Student: A lone tryptophan stands out at this site on the DUF4440 domain-containing protein from Burkholderiales. Here are the sequences.

Target: MTCPNAQHADRTAAAAASPPDALQHAEAQIRDLIEARRLAWNAQDVAGYSRLLAVEAELTSATGKTAQGRDEILRLYLAQRQGVYRTAAITATVVQRIRFVTDEVAVAEASFAMTGVHTAAGVLPLVEGLNSYLLVRRAGSWVIWSMRALPTTAIGP

Starting minibinder: MSSSSSSFSLKDFEEALKELKDYDDDFTPDQFKDIFKFFKELGEDNGNDPAYNRFYLNFALDIAKAVREQRR

Folding the sequences together gives this model.
């Protein structure tokens, strides 16, 4: 998604006391990061997914499993792609809210939708939920420091 | 367990953050207030369901840890 006014923002580079363009730029970077995660996750682009994570990142998946550190997150991802997520796709991610805790730490809440999740009872037609992202700025880019998933799909009888 | 549907309280938020020694050195009072308001609004948006409020309290601890790591 391209903003037609992005090239116009260079006029505000010197305004340190009120940085609305800087904040808008950071929000756009965070939305792009969250979409990049969905795309890399769906494509099984392990290298692309890895680049979105802080080395010390922590993740809690929608299945309730946790992983501590980038390497463990990727191992969990690959294991789940051989099991519960073998035909899964994240079909939608909608960023609901972004809040900057500091100029280098942000929180984002996003809803998600997934298809193709395999359970003991069969393949679920739809899993929805919330992803709470904790993001940090490193070397001019944003990376995921933590993501916690809370599924909201009620599994009927 | 069985929790009330009451609002996310400041005391609960402060209790969650006490696990980090000297966490208040990482936040200005205004930043602390903004973070609390953010989680209170999230809890209210989800009907103050106790499972969501507990999830958000745990996430508040993660925020404090990240701020400390980023500043150190």
């Amino acid at each position: 998604m391209t903003c037609p006014n992005a090239q116009h923002a260079d006029r505000t580079a010197a305004a340190a006391a009120s940085p609305p363009d800087a904040l808008q730029h950071a929000e756009a970077q965070i939305r792009d990061l969250i979409e990049a995660r969905r795309l890399a996750w769906n494509a099984q682009d392990v290298a692309g997914y890895s680049r979105l994570l802080a080395v010390e990142a922590e993740l809690t998946s929608a299945t309730g499993k946790t992983a501590q550190g980038r390497d463990e997150i990727l191992r969990l991802y690959l294991a789940q792609r051989q099991g519960v997520y073998r035909t899964a796709a994240i079909t939608a991610t909608v960023v609901q809210r972004i809040r900057f805790v500091t100029d280098e730490v942000a929180v984002a809440e996003a809803s998600f939708a997934m298809t193709g999740v395999h359970t003991a009872a069969g393949v679920l037609p739809l899993v929805e939920g919330l992803n709470s992202y904790l993001l940090v700025r490193r070397a001019g880019s944003w990376v995921i420091w933590s993501m916690r998933a809370l599924p909201t799909t009620a599994i009927g009888p | 367990m069985s929790s009330s549907s009451s609002s996310f309280s400041l005391k609960d938020f402060e209790e969650a953050l006490k696990e980090l020694k000297d966490y208040d050195d990482d936040f200005t009072p205004d930043q602390f207030k903004d973070i609390f308001k953010f989680f209170k609004e999230l809890g209210e948006d989800n009907g103050n369901d106790p499972a969501y409020n507990r999830f958000y309290l745990n996430f508040a601890l993660d925020i404090a840890k990240a701020v400390r790591e980023q500043r150190r």

What surrounds it?

Tutor: The target's Trp145 lies among strands bearing valines, leucines and arginines, faced by the binder's second and third helices. All structures and outcomes here are computed, with no affinity measured. Each round alters the parent sequence, the best binder so far.

Student: Round one pairs F55M and A66K in helix three. Phe55 touches the target's Ser132, Arg148, Ala149 and Leu150; Ala66 touches Leu134 and Trp145.

Tutor: The pair ranks level with the parent sequence and is set aside. Met55 loses Ala149, Lys66 trades Leu134 for a hydrogen bond to the target's Glu56 backbone, and the pose shifts. Gains and losses may cancel.

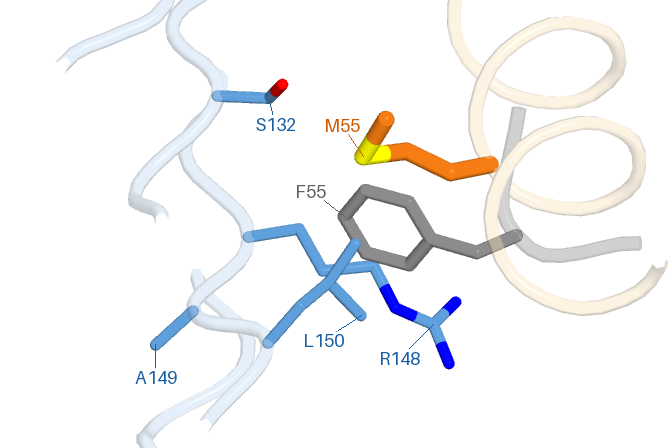
F55M near target Ser132, Arg148, Ala149 and Leu150, with the old side chain gray, the new orange and target residues blue. Each close-up shows one of several predicted models, with close polar atoms joined by dashes; the text counts only contacts that most of the models share.

Student: What about V67Q? Val67, in helix three, rests against the target's Val105.

Tutor: The score hardly moves, so valine stays. Glutamine only grazes Val101, Thr102 and Val105, suggesting that this contact is forgiving.

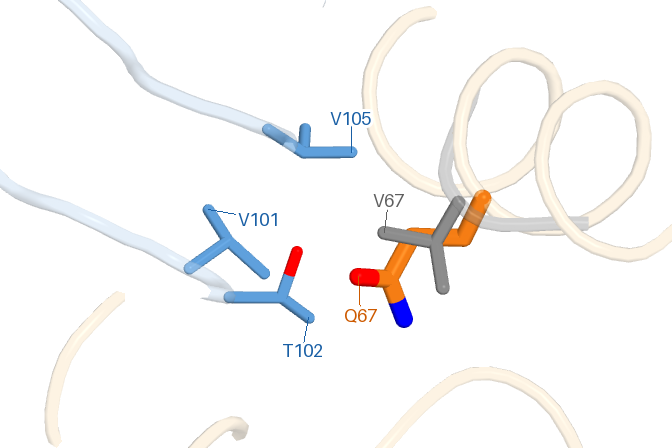
V67Q beside target Val101, Thr102 and Val105.

Student: D62W replaces a helix-three aspartate that forms a salt bridge with the target's Arg148 but sits near its negative Glu58.

Tutor: It is computed to be neutral and is not kept. Tryptophan lies against Glu58, Trp145 and Arg148. Added packing and relief from repulsion may offset the lost bridge.

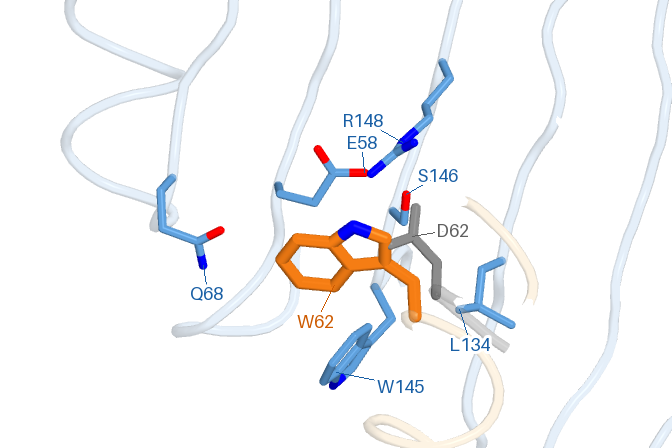
D62W with target residues including Glu58, Trp145 and Arg148.

Student: And Y52W? Tyr52, in the same helix, covers the target's Leu130, Leu150 and Thr152.

Tutor: The two rank alike, and tyrosine remains. Tryptophan loses Thr152 but keeps both leucines, which either ring can apparently cover.

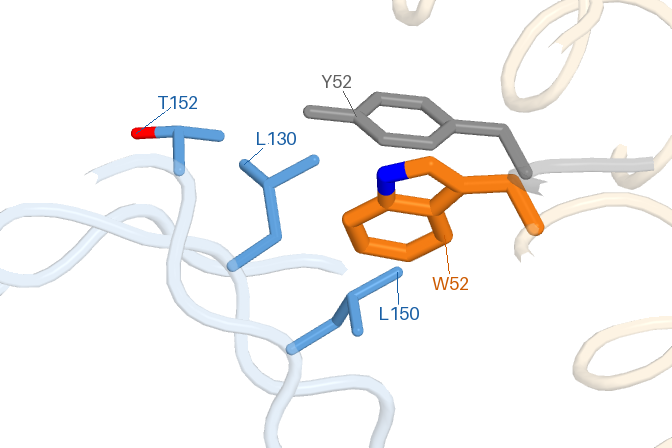
Y52W near target Leu130, Leu150 and Thr152.

Student: Round five combines F38R and I63F. Phe38, in helix two, contacts the target's Arg97, Arg99 and Val107; Ile63, in helix three, meets Val101, Val107 and Leu134.

Tutor: This scores far below the parent sequence and is discarded. No reliable binding arrangement emerges. Arg38 might repel the target's arginines and Phe63 might crowd its pocket, but their effects cannot be separated.

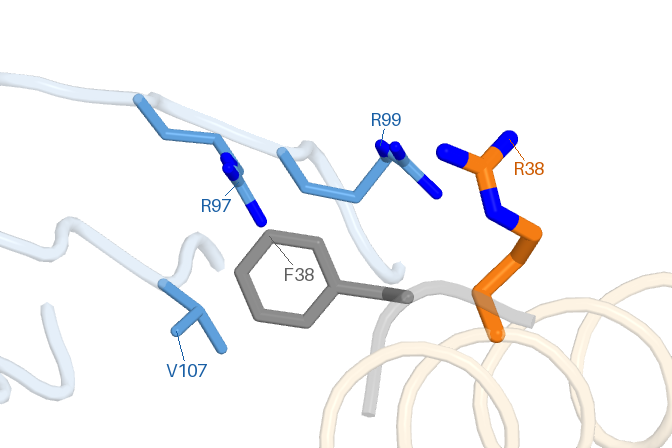
F38R laid onto the earlier pose, with target Arg97, Arg99 and Val107.

Student: D62E lengthens the acid that sits between the target's Arg148 and Glu58.

Tutor: The ranking is essentially unchanged, so aspartate stays. Glutamate adds a hydrogen bond to Ser146, but retains both the bridge and the nearby like charge, probably leaving a similar balance.

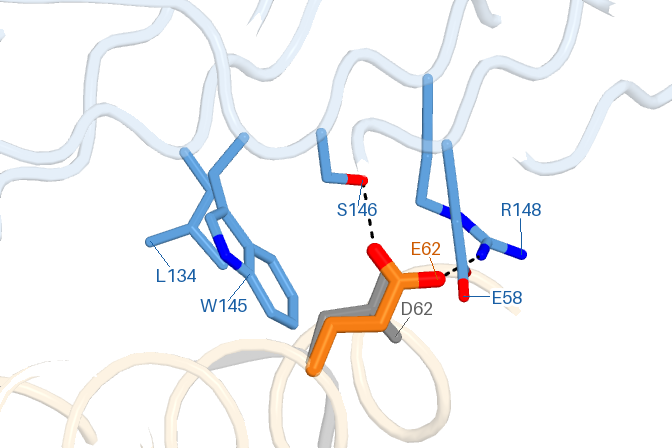
D62E with target residues including Glu58, Ser146 and Arg148.

Student: F55H changes the ring lying against the target's Ser132, Arg148, Ala149 and Leu150. How does it fare?

Tutor: It is predicted to boost binding greatly and becomes the parent sequence. Histidine still packs against Arg148 and Leu150, and hydrogen-bonds to Ser132. It likely gives that hydroxyl a partner, which neither phenylalanine nor methionine provides.

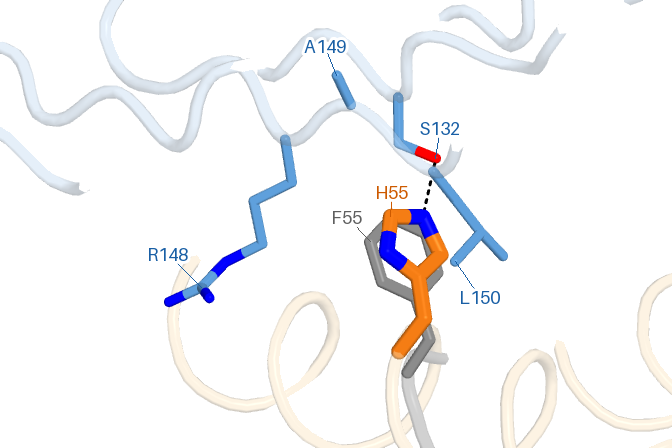
F55H beside target Ser132, Arg148, Ala149 and Leu150.

Student: S3P falls in the binder's opening loop, where Ser3 has no lasting contact with the target.

Tutor: It ties with the parent sequence and is left out. Proline makes no lasting contact either, which probably explains the tie.

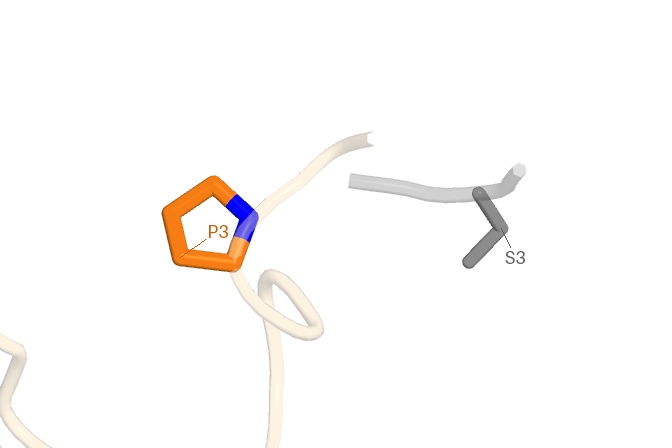
S3P, with the old binder laid onto the new pose and no target residue close enough to draw.

Student: Round nine brings F27M and Y56E. The binder's Phe27, in a loop, skims the target's Val101, while Tyr56 in helix three hydrogen-bonds to Glu109.

Tutor: Together they are computed to be strongly unfavorable and are dropped. Neither new residue holds a contact. An acid near Glu109 could be repelled, though F27M may contribute. The hydrogen bond alone seems insufficient explanation, since it also vanishes in some neutral rounds.

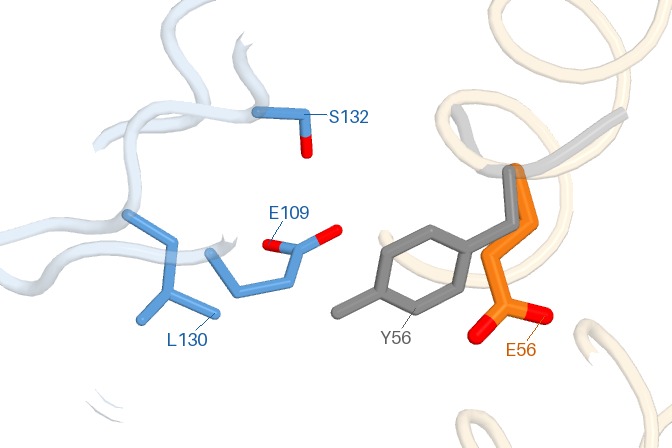
Y56E with target Glu109, Leu130 and Ser132.

Student: What does N58G do? The binder's Asn58, in helix three, lightly brushes the target's Arg148.

Tutor: It ranks lower, so asparagine stays. The glycine backbone hydrogen-bonds to Arg148, so contacts don't explain the decline. Glycine's flexibility may weaken the helix.

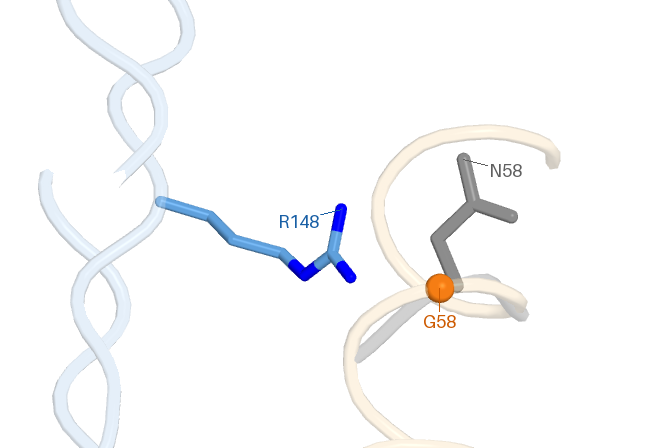
N58G beside target Arg148.

Student: E69N removes a helix-three negative charge close to the target's Glu56.

Tutor: By the score it is equivalent, and glutamate is retained. Asparagine hydrogen-bonds to Glu56, so the original repulsion may cost little.

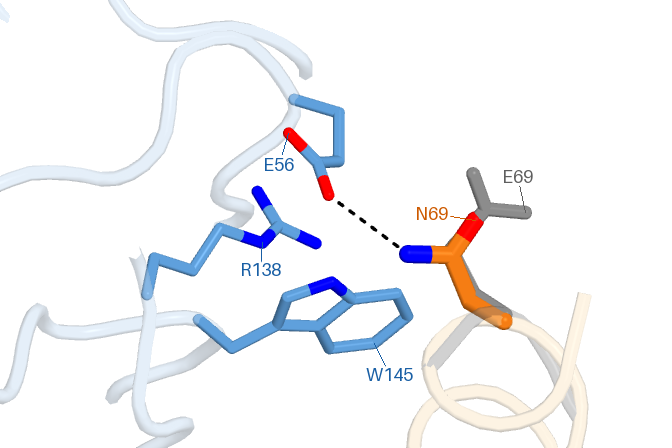
E69N with target Glu56, Arg138 and Trp145.

Student: And Q31Y, in helix two? Gln31 now makes only glancing contact with the target's Val101 and Thr102.

Tutor: Tyrosine is inferior by the score and is not adopted. It does pack against Val101, so the contacts leave the loss unexplained.

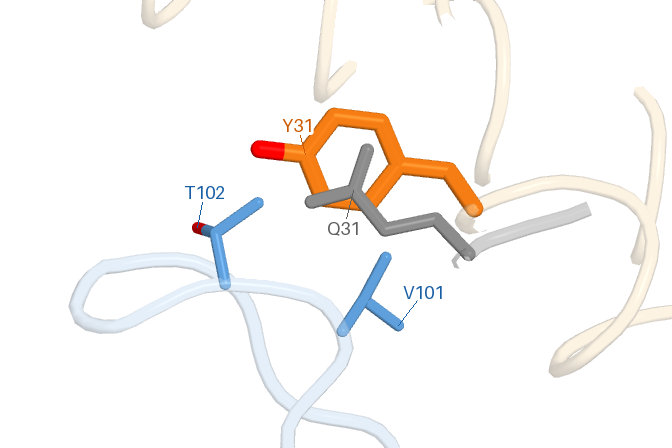
Q31Y near target Val101 and Thr102.

Student: I63V trims one carbon from the side chain facing the target's Val101, Val107 and Leu134.

Tutor: It scores above the parent sequence and takes its place. Valine keeps Val101 and Leu134 while releasing Val107. A smaller group may let the helix settle more comfortably, consistent with the earlier phenylalanine pair, though unproven.

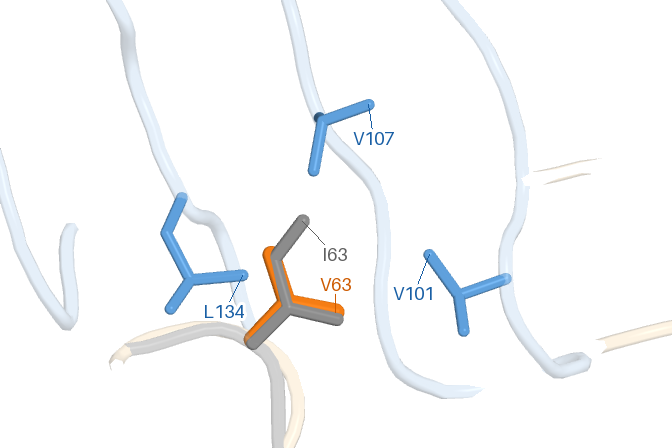
I63V among target Val101, Val107 and Leu134.

Student: Round fourteen joins Y52L and A66L. Tyr52 currently touches the target's Leu130 and Leu150, and Ala66 its Leu134 and Trp145.

Tutor: They are predicted to diminish binding sharply, and neither is kept. Leu52 loses Leu130. Leu66 adds Val105 and Val136, but the binder's Val67 and Gln70 lose Val105, and Gln70 loses its bond to the Arg137 backbone. Either the missing ring or displaced neighbors could be responsible.

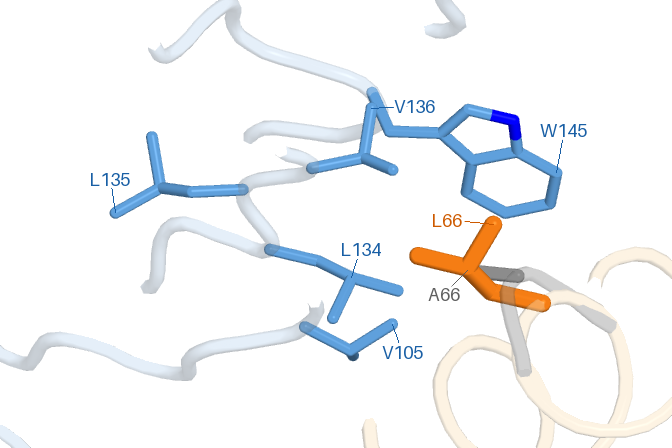
A66L with target residues including Val105, Leu134, Val136 and Trp145.

Student: What of I35L with Q70M? Ile35, in helix two, contacts the target's Val101. Gln70, late in helix three, touches Val105 and Val136 and hydrogen-bonds to Arg138 and the Arg137 backbone.

Tutor: The pair ranks higher and becomes the parent sequence. Leu35 scarcely reaches Val101, while Met70 gives up the hydrogen bonds and packs against Glu104, Val105, Val136 and Arg138. The binder's Glu69 gains a salt bridge to Arg138 and contact with Trp145. Methionine plausibly suits the valines, but neither substitution can be credited alone.

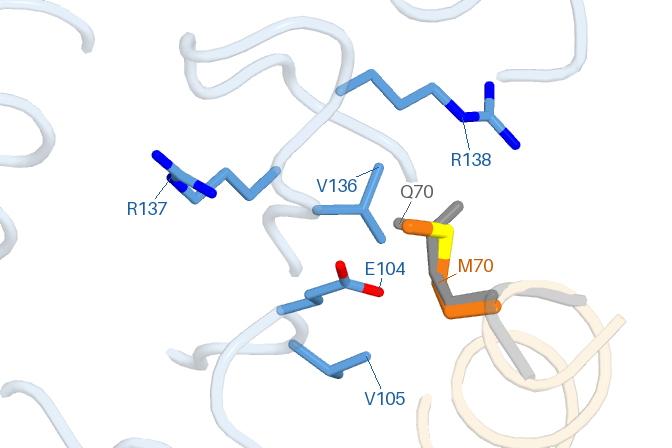
Q70M with target Glu104, Val105, Val136, Arg137 and Arg138.

Student: D34G changes a helix-two aspartate that now just grazes the target's Arg99.

Tutor: The score holds steady, so aspartate remains. Glycine's backbone hydrogen-bonds to Arg99, suggesting the side chain contributes little.

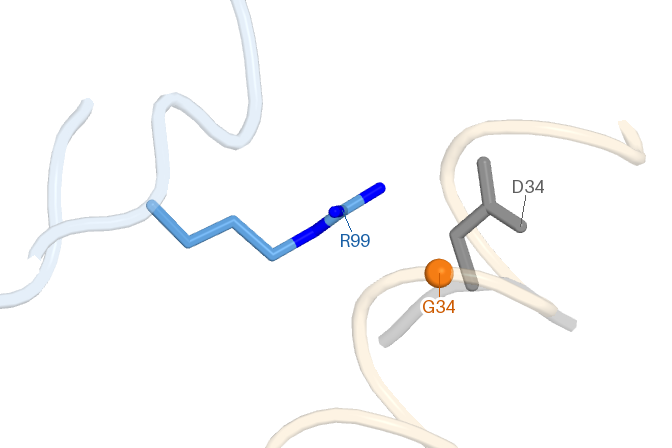
D34G beside target Arg99.

Student: Which design comes out best overall?

Tutor: The one carrying F55H, I63V, I35L and Q70M. It ranks far higher than the start, with a confidently predicted interface.

Final binder: MSSSSSSFSLKDFEEALKELKDYDDDFTPDQFKDLFKFFKELGEDNGNDPAYNRHYLNFALDVAKAVREMRR

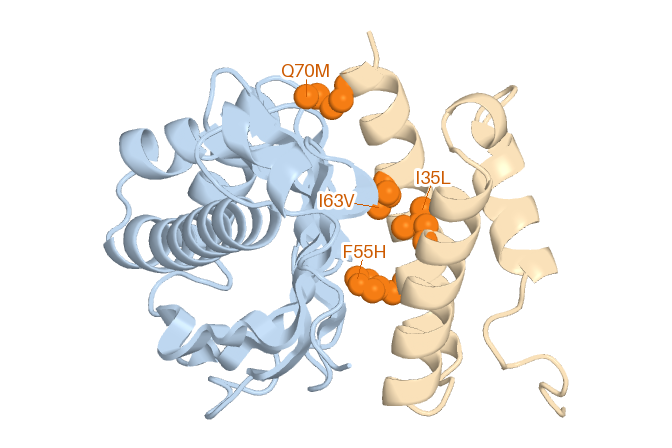
The final complex, with the target pale blue, the binder pale orange and side chains differing from the start as orange spheres.

Student: So what does this target want?

Tutor: The predictions favor a largely nonpolar helical face with well-placed polar partners. The clearest preference is histidine at binder position 55, bonding to the target's Ser132. They also favor compact valine at 63 against Val101 and Leu134, and methionine at 70 over Val105 and Val136, at least alongside Leu35.

The best model keeps aromatic rings at binder positions 38, 52 and 59, covering the target's Val107 and leucines, and small Ala66 against Trp145. The binder's Glu41 and Asp45 pair with Arg97, Asp62 with Arg148, and Glu69 with Arg138, although 62 and 69 tolerate uncharged replacements.

The predictions disfavor glycine at 58 and tyrosine at 31. On evidence from paired substitutions only, they also caution against arginine at 38 with phenylalanine at 63, methionine at 27 with glutamate at 56, and leucines at both 52 and 66.